# Minibinder mutants against a flavodoxin-like domain

The target is a flavodoxin-like domain-containing protein from Bacillota.

Target sequence: MKNLVVYYSKSGNTETVAKEIAKAINGDIKKIELEKEIGLMSAAFSAFFGLKVKIKSMNFNLQDYDNIFIGTPVWAGKTSTPINTFLSKANLAGKNVYIFATQGDNKTPSLVYESVKTRVEAKGGKVIDNFFIQTDIKSPITIEQASTPVAEWINKNNLG

Starting binder sequence: SNYEEDKEKLIEEIKKVGKKQFEKAKELTDEEDFEENKELFEKHLEKLKNSDYEEYKKARKLFEEFLDVMENGKAQ

Predicted complex (target, then binder):
């Protein structure tokens, strides 16, 4: 089976986790990038209402992959907005989708999981499992800190 | 006193915030996505308008968290 990790990261926490996942599954990795920088207020508003923002051009052809890992920071309890734009353009028919999130809160980000699941299913995908790591933008997660919980999650899903 | 009046006040506050944010957002989206974003925003308002008490409580809590993020700058 072939694996792809697709993620957006603002502070680097989601990026570190995404890279550890890609390493653990021997997968390809794609970073979503904003076309233009956005201010905190615009980001929060867009995230709260589940809106889309312009992202840089990227390859949306997923036909070579069986498993798609989608990674997002949590913004005010919501999915980061670049993920919404990516999902609106993707074709996920026949794909197994795994959701991972980074957040400051220690509680399950159920609204993020449901929002991403809804968009994934609208594009033909099936969400298999969800995962989050508690992170701190003031003390960014290290590779060492991410490594063990990522490995445990990958083993739980028999993906390694 | 009754949550329907409080719900209408919440809707008006959300509309006011939205007007300000969409004025700022014109250059952050392409035209097609900007129009879709407006439709999504209106969908949220309609859902809130038609909400029952439990749905209203959840929406109010989320909007209060959003205002806290706007005032205090909290994001991951």
């Amino acid at each position: 089976m072939k694996n792809l990790v697709v993620y957006y990261s603002k502070s680097g926490n989601t990026e570190t986790v995404a890279k550890e996942i890609a390493k653990a599954i021997n997968g390809d990795i794609k970073k979503i990038e904003l076309e233009k920088e956005i201010g905190l207020m615009s980001a929060a508003f867009s995230a709260f209402f589940g809106l889309k923002v312009k992202i840089k051009s990227m390859n949306f052809n997923l036909q070579d992959y069986d498993n798609i890992f989608i990674g997002t920071p949590v913004w005010a309890g919501k999915t980061s907005t670049p993920i919404n734009t990516f999902l609106s353009k993707a074709n996920l028919a026949g794909k197994n989708v795994y959701i991972f999130a980074t957040q400051g809160d220690n509680k399950t980000p159920s609204l993020v999981y449901e929002s991403v699941k809804t968009r994934v299913e609208a594009k033909g995908g099936k969400v298999i499992d969800n995962f989050f790591i508690q992170t701190d933008i003031k003390s960014p997660i290290t590779i060492e800190q991410a490594s063990t919980p990522v490995a445990e999650w990958i083993n739980k899903n028999n993906l390694g | 006193s009754n949550y329907e009046e409080d719900k209408e006040k919440l809707i008006e506050e959300i509309k006011k915030v939205g007007k300000k944010q969409f004025e700022k957002a014109k250059e952050l989206t392409d035209e097609e996505d900007f129009e879709e974003n407006k439709e999504l925003f209106e969908k949220h308002l309609e859902k809130l308008k038609n909400s029952d008490y439990e749905e209203y409580k959840k929406a109010r809590k989320l909007f209060e968290e959003f205002l806290d993020v706007m005032e205090n700058g909290k994001a991951q």

Every structure and binding outcome here comes from computation rather than experiment.

## Mutant 1: F22I

Problem: Would ordering F22I give a better binder than the starting design?

Solution: No, it is predicted to bind worse. In the binder's first helix, F22 rests against target F45, and with isoleucine the complex cannot be placed reliably. The shorter, branched side chain probably cannot replace the contact between two aromatic rings. The starting sequence remains the working design.

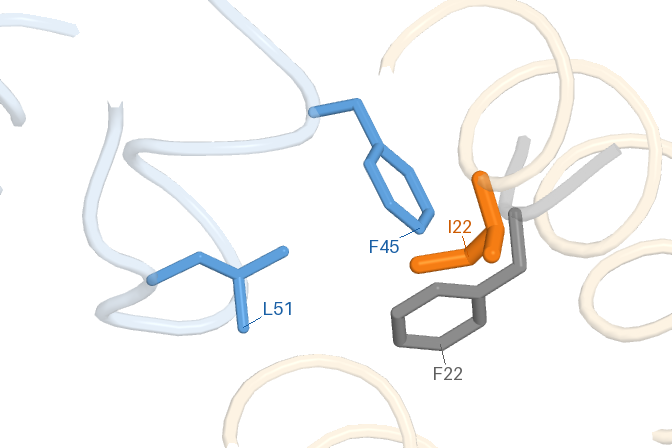
F22I beside target F45 and L51, with the old side chain gray, the new one orange and target residues blue. These views use one predicted model apiece and draw its polar contacts as dashes; the description keeps to bonds found in a majority of the models.

## Mutant 2: K74H

Problem: Would dropping K74H from the panel mean missing a better binder?

Solution: No, predicted binding is about the same. K74, in the binder's C-terminal loop, only grazes target L40, and histidine does likewise. So faint a contact seems to leave little to lose. K74 stays.

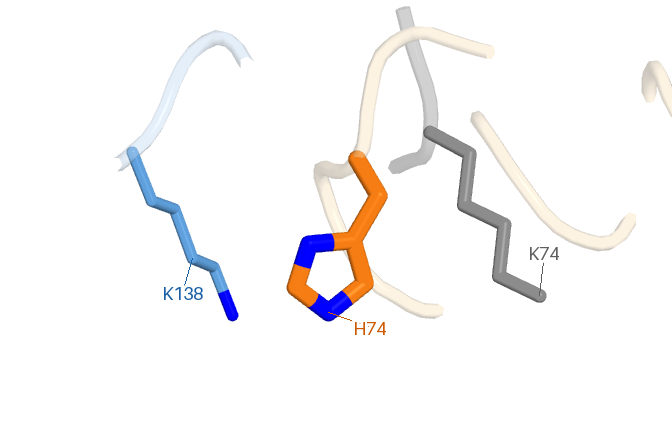
K74H shown with target K138.

## Mutant 3: D33Q

Problem: What should D33Q do to the strength of binding, if anything?

Solution: It is expected to weaken it. D33, in the binder's second helix, lies against target K52 and forms a salt bridge with it. The mutant has no dependable bound structure. Glutamine can form hydrogen bonds but is longer and neutral, so the lost charge pairing is a likely cause. D33 is kept.

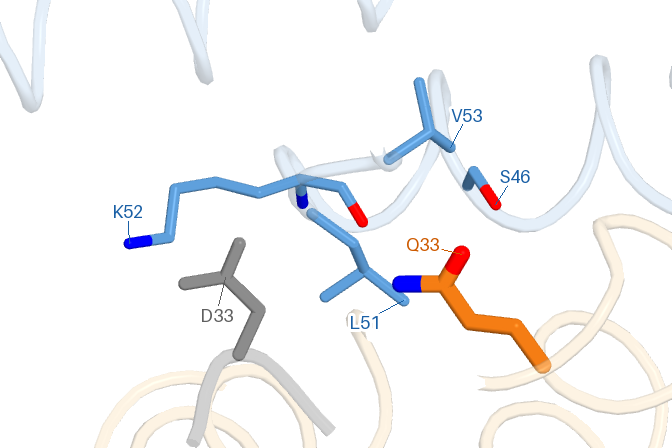
D33Q laid onto the earlier design's pose, with target S46, L51, K52 and V53.

## Mutant 4: L40V

Problem: How would you describe the impact of the binder change L40V?

Solution: Strongly positive, by prediction. This second-helix position touches target L51 as either leucine or valine, so the contacts do not explain the large gain. Perhaps the smaller hydrophobic side chain lets the surfaces fit more comfortably. V40 enters the working design.

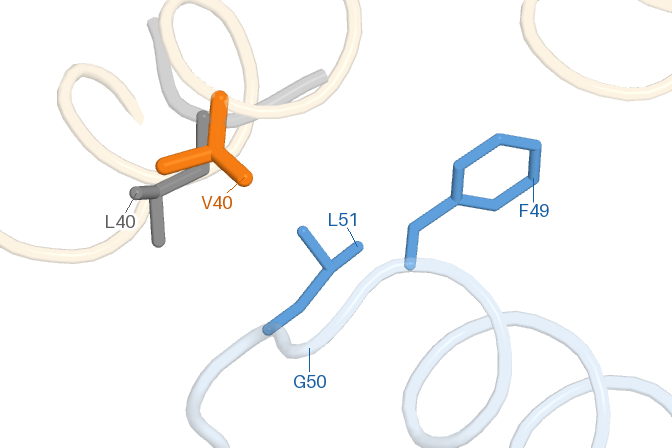
Binder L40V beside target F49, G50 and L51.

## Mutant 5: M70Y

Problem: Would ordering M70Y improve on the working design?

Solution: No, the prediction is an equivalent binder. M70, in the binder's third helix, meets target M41. Tyrosine preserves that contact and also reaches target L40, so a ring appears to fit, though its extra reach brings no clear benefit. M70 remains.

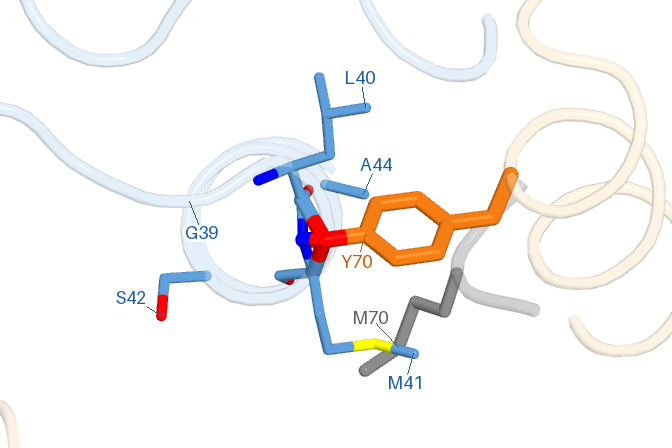
M70Y with target G39, L40, M41, S42 and A44, the old binder laid onto the new pose.

## Mutant 6: F63W

Problem: If F63W were left off the panel, would a better binder be missed?

Solution: No, predicted binding declines sharply. F63, in the binder's third helix, sits against target F48, whereas the tryptophan mutant finds no convincing placement. Both residues are aromatic, which suggests that the larger double ring is too bulky or awkwardly shaped here. F63 is retained.

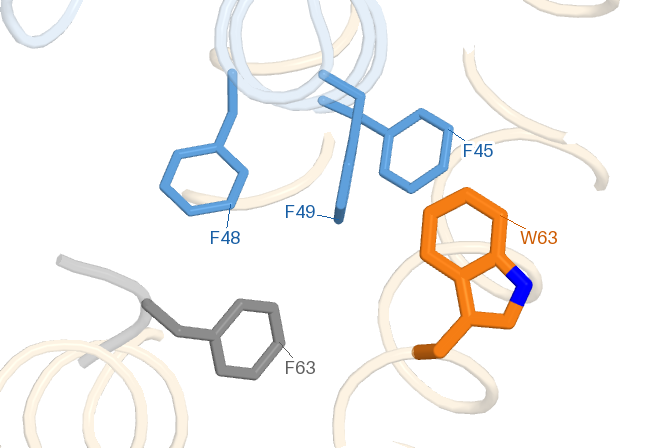
F63W laid onto the earlier design's pose, with target F45, F48 and F49.

## Mutant 7: L62Q

Problem: What would you expect L62Q to do to binding strength?

Solution: Probably nothing, as modelled. Leucine and glutamine both contact target F48 from the binder's third helix. Glutamine's methylene groups may supply enough nonpolar surface to stand in for leucine. The working design keeps L62.

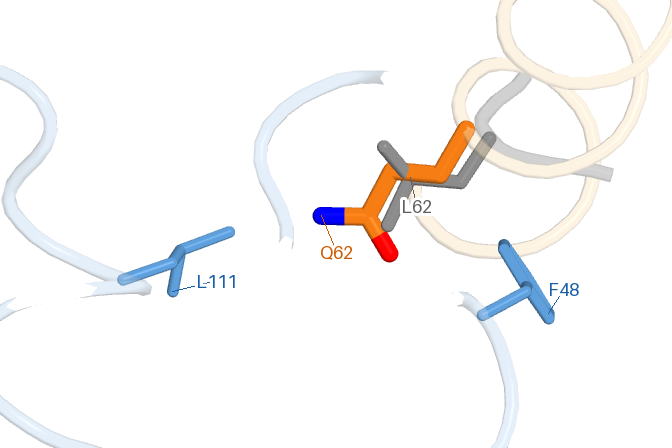
L62Q shown with target F48 and L111.

## Mutant 8: E36D

Problem: What is the likely impact of E36D on binding?

Solution: Negligible, according to the computation. E36, in the binder's second helix, forms a salt bridge with target K52. Aspartate maintains the bridge and also nestles against that lysine, so an acid one carbon shorter apparently serves as well. E36 stays.

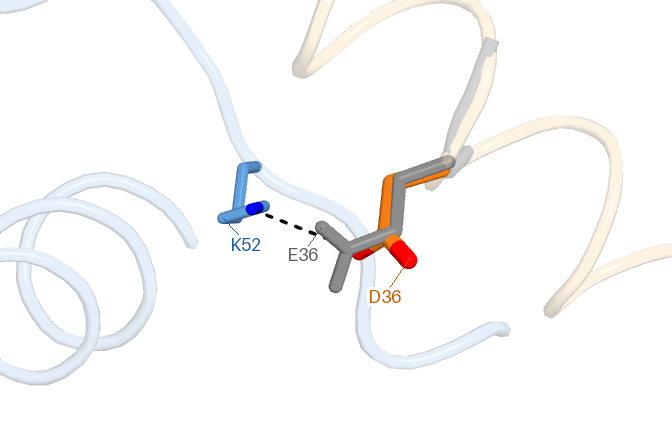
E36D beside target K52.

## Mutant 9: D33A

Problem: Would ordering D33A give a better binder than the working design?

Solution: No, it is predicted to be far worse. Alanine has neither the charge nor the reach that binder D33 brings to target K52, and no reliable complex emerges. Together with D33Q, this suggests that the position depends on its carboxylate. D33 is kept.

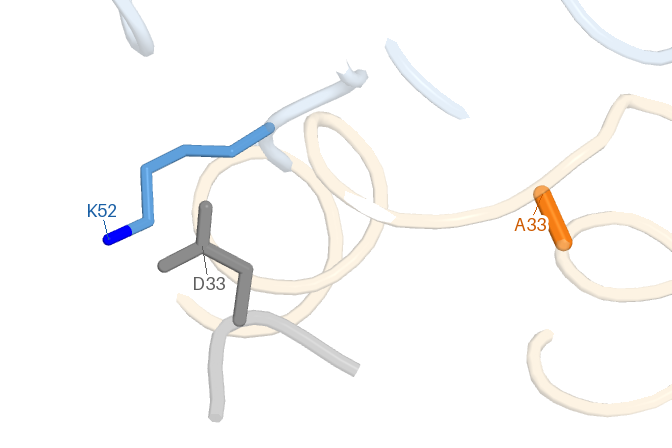
D33A laid onto the earlier design's pose, with target K52.

## Mutant 10: V69R

Problem: Would skipping V69R mean passing over a better binder?

Solution: No, it is expected to bind about equally well. V69, in the binder's third helix, brushes target L40 and A44, while arginine brushes target A76 instead. The position seems peripheral enough to tolerate a long, charged side chain. V69 remains.

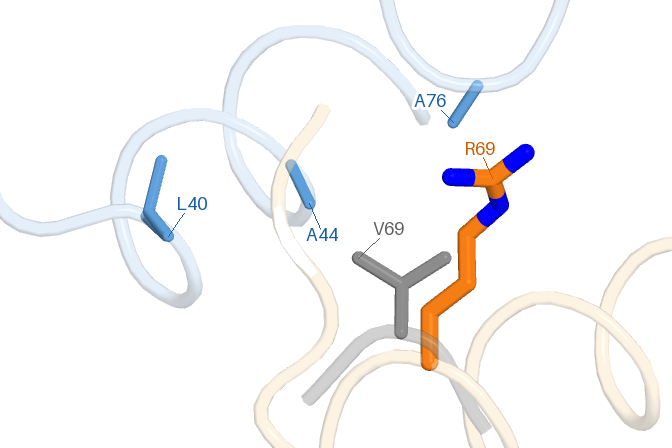
V69R shown with target L40, A44 and A76.

## Mutant 11: E36N

Problem: What, if anything, should E36N do to binding strength?

Solution: The prediction is that it weakens it. The salt bridge from binder E36 to target K52 gives way to a hydrogen bond, and a new contact between binder Q76 and target G104 does not compensate. Since the similarly sized aspartate is tolerated, charge probably matters more than length here. E36 is retained.

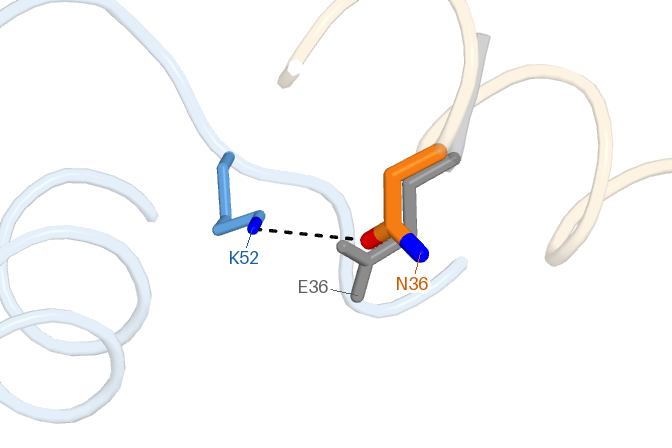
E36N beside target K52.

## Mutant 12: F66L

Problem: How would you describe the effect of F66L on binding?

Solution: Positive, as computed. F66, in the binder's third helix, contacts target A44, F45 and F48, and leucine keeps only A44 and F48. Meanwhile, binder M70 gains target F45, and binder F63 loses target F48. Removing the ring may let this hydrophobic cluster settle into a better arrangement. L66 joins V40 in the working design.

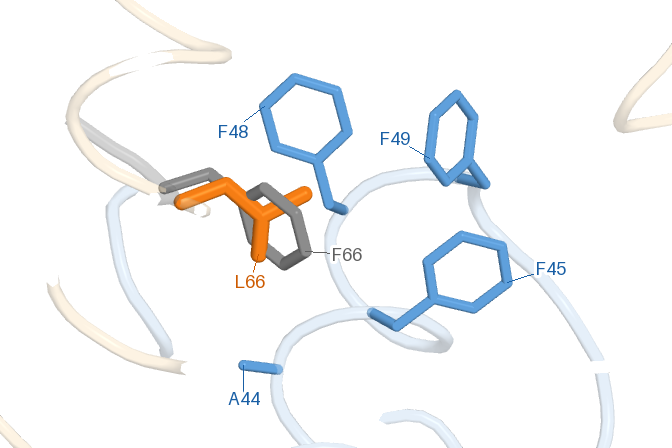
F66L among target A44, F45, F48 and F49.

## Mutant 13: A75L

Problem: Would ordering A75L yield a better binder?

Solution: Yes, it is predicted to bind better. A75, in the binder's terminal loop, has no consistent partner, whereas leucine tucks against target K10, L40, A43 and W75. Binder K74 also gains target I137, and binder Q76 gains a backbone hydrogen bond to target W75. The larger hydrophobic side chain plausibly anchors the loop and positions its neighbours. L75 is carried forward.

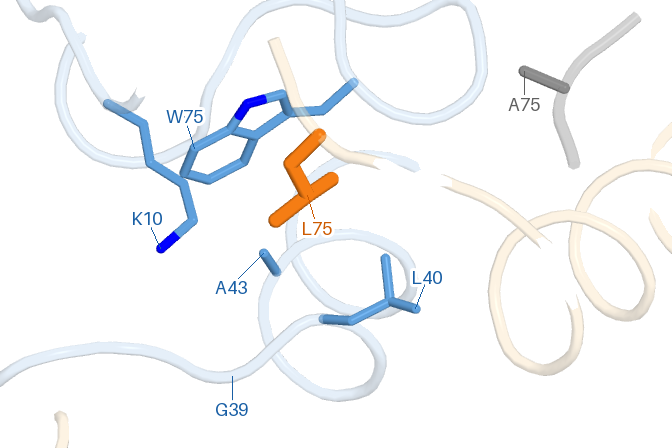
A75L with target K10, G39, L40, A43 and W75, the old binder laid onto the new pose.

## Mutant 14: M70D

Problem: Would dropping M70D from the panel cost a better binder?

Solution: No, modelled binding declines. Binder M70 now lies against target M41 and F45, while aspartate only skims target L40. Binder L66 picks up target M41 and F45, and binder V69 settles against target A44. However, binder L75 loses target K10, and binder Q76 loses its backbone hydrogen bond to target W75. Given that tyrosine is tolerated, a short, charged side chain probably suits this nonpolar patch poorly. M70 stays.

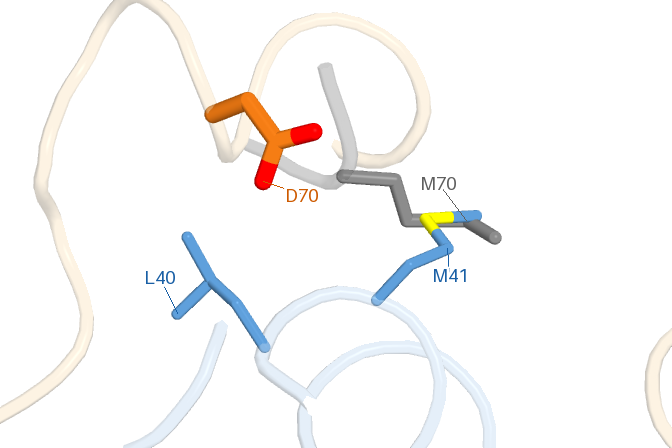
M70D with target L40 and M41, the old binder laid onto the new pose.

## Mutant 15: V69I

Problem: What would you expect V69I to do to the strength of binding?

Solution: Essentially nothing, by prediction. Isoleucine trades valine's glancing contacts with target L40 and A44 for a firmer one with target A76. As with arginine, the position appears to contribute little. V69 is kept.

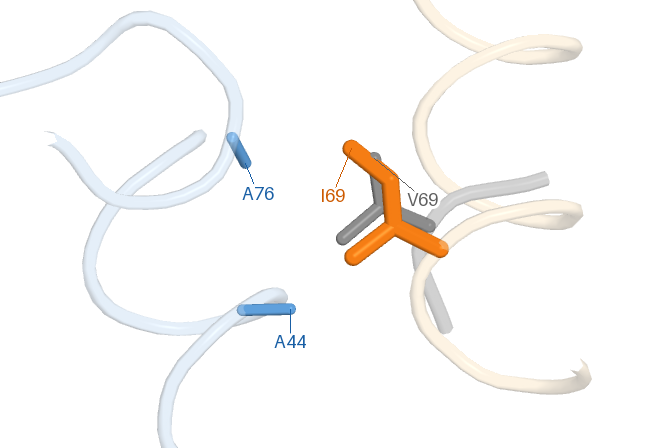
V69I beside target A44 and A76.

## Mutant 16: K74I

Problem: How would you describe the impact of K74I on binding?

Solution: Its computed impact is negligible. Binder K74 now touches target I137 and K138, bringing two positive charges close together. Isoleucine keeps only the contact with target I137. Relief of repulsion may offset the lost packing, or both may be minor. K74 remains.

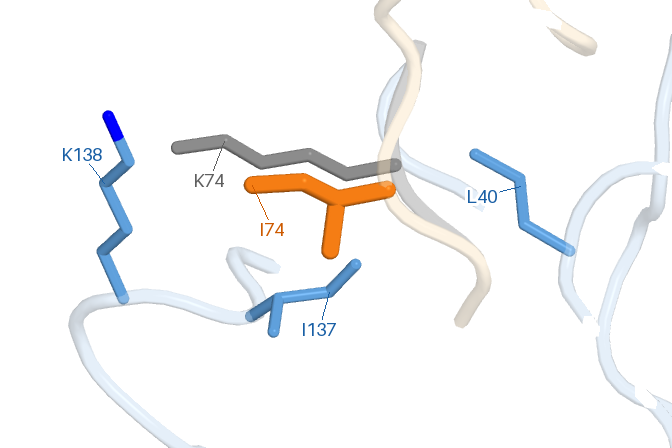
K74I shown with target L40, I137 and K138.

## The final design

The best design overall carries L40V, F66L and A75L, and is predicted to bind far better than the start, with a confidently modelled interface.

Final binder sequence: SNYEEDKEKLIEEIKKVGKKQFEKAKELTDEEDFEENKEVFEKHLEKLKNSDYEEYKKARKLFEELLDVMENGKLQ

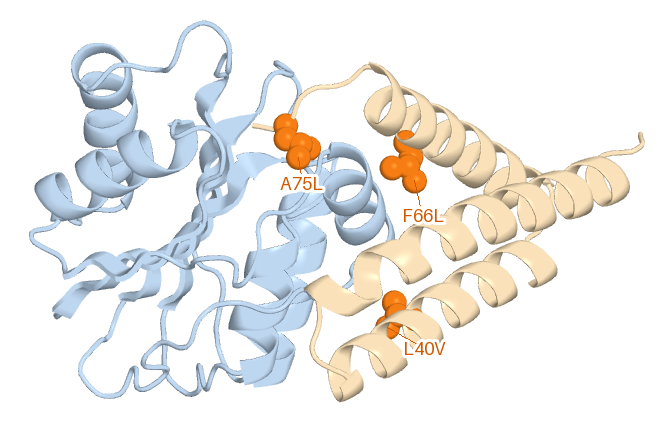
The whole final complex, with the target pale blue, the binder pale orange and side chains that differ from the start as orange spheres.

## What this target wants from a binder

The predictions favor well-sized hydrophobic side chains over target M41, A44, F45, F48, F49 and L51. On the binder, that means phenylalanine at 22 and 63, the smaller valine at 40 and leucine at 66, and methionine or tyrosine at 70. Binder I14, V17, Q21, F41 and H44 also cover this surface, and binder L28 and N37 hydrogen-bond to the target's backbone, though no mutant tests them.

Opposite target K52, the predictions favor negative charge: aspartate at binder position 33 and either acid at 36. In the terminal loop, they favor leucine at 75, reaching the patch around target W75. Binder positions 62, 69 and 74 tolerate the changes tried.

The binder changes to avoid, on these predictions, are neutralizing 33 or 36, replacing the ring at 22 with isoleucine, enlarging 63 to tryptophan and placing aspartate at 70.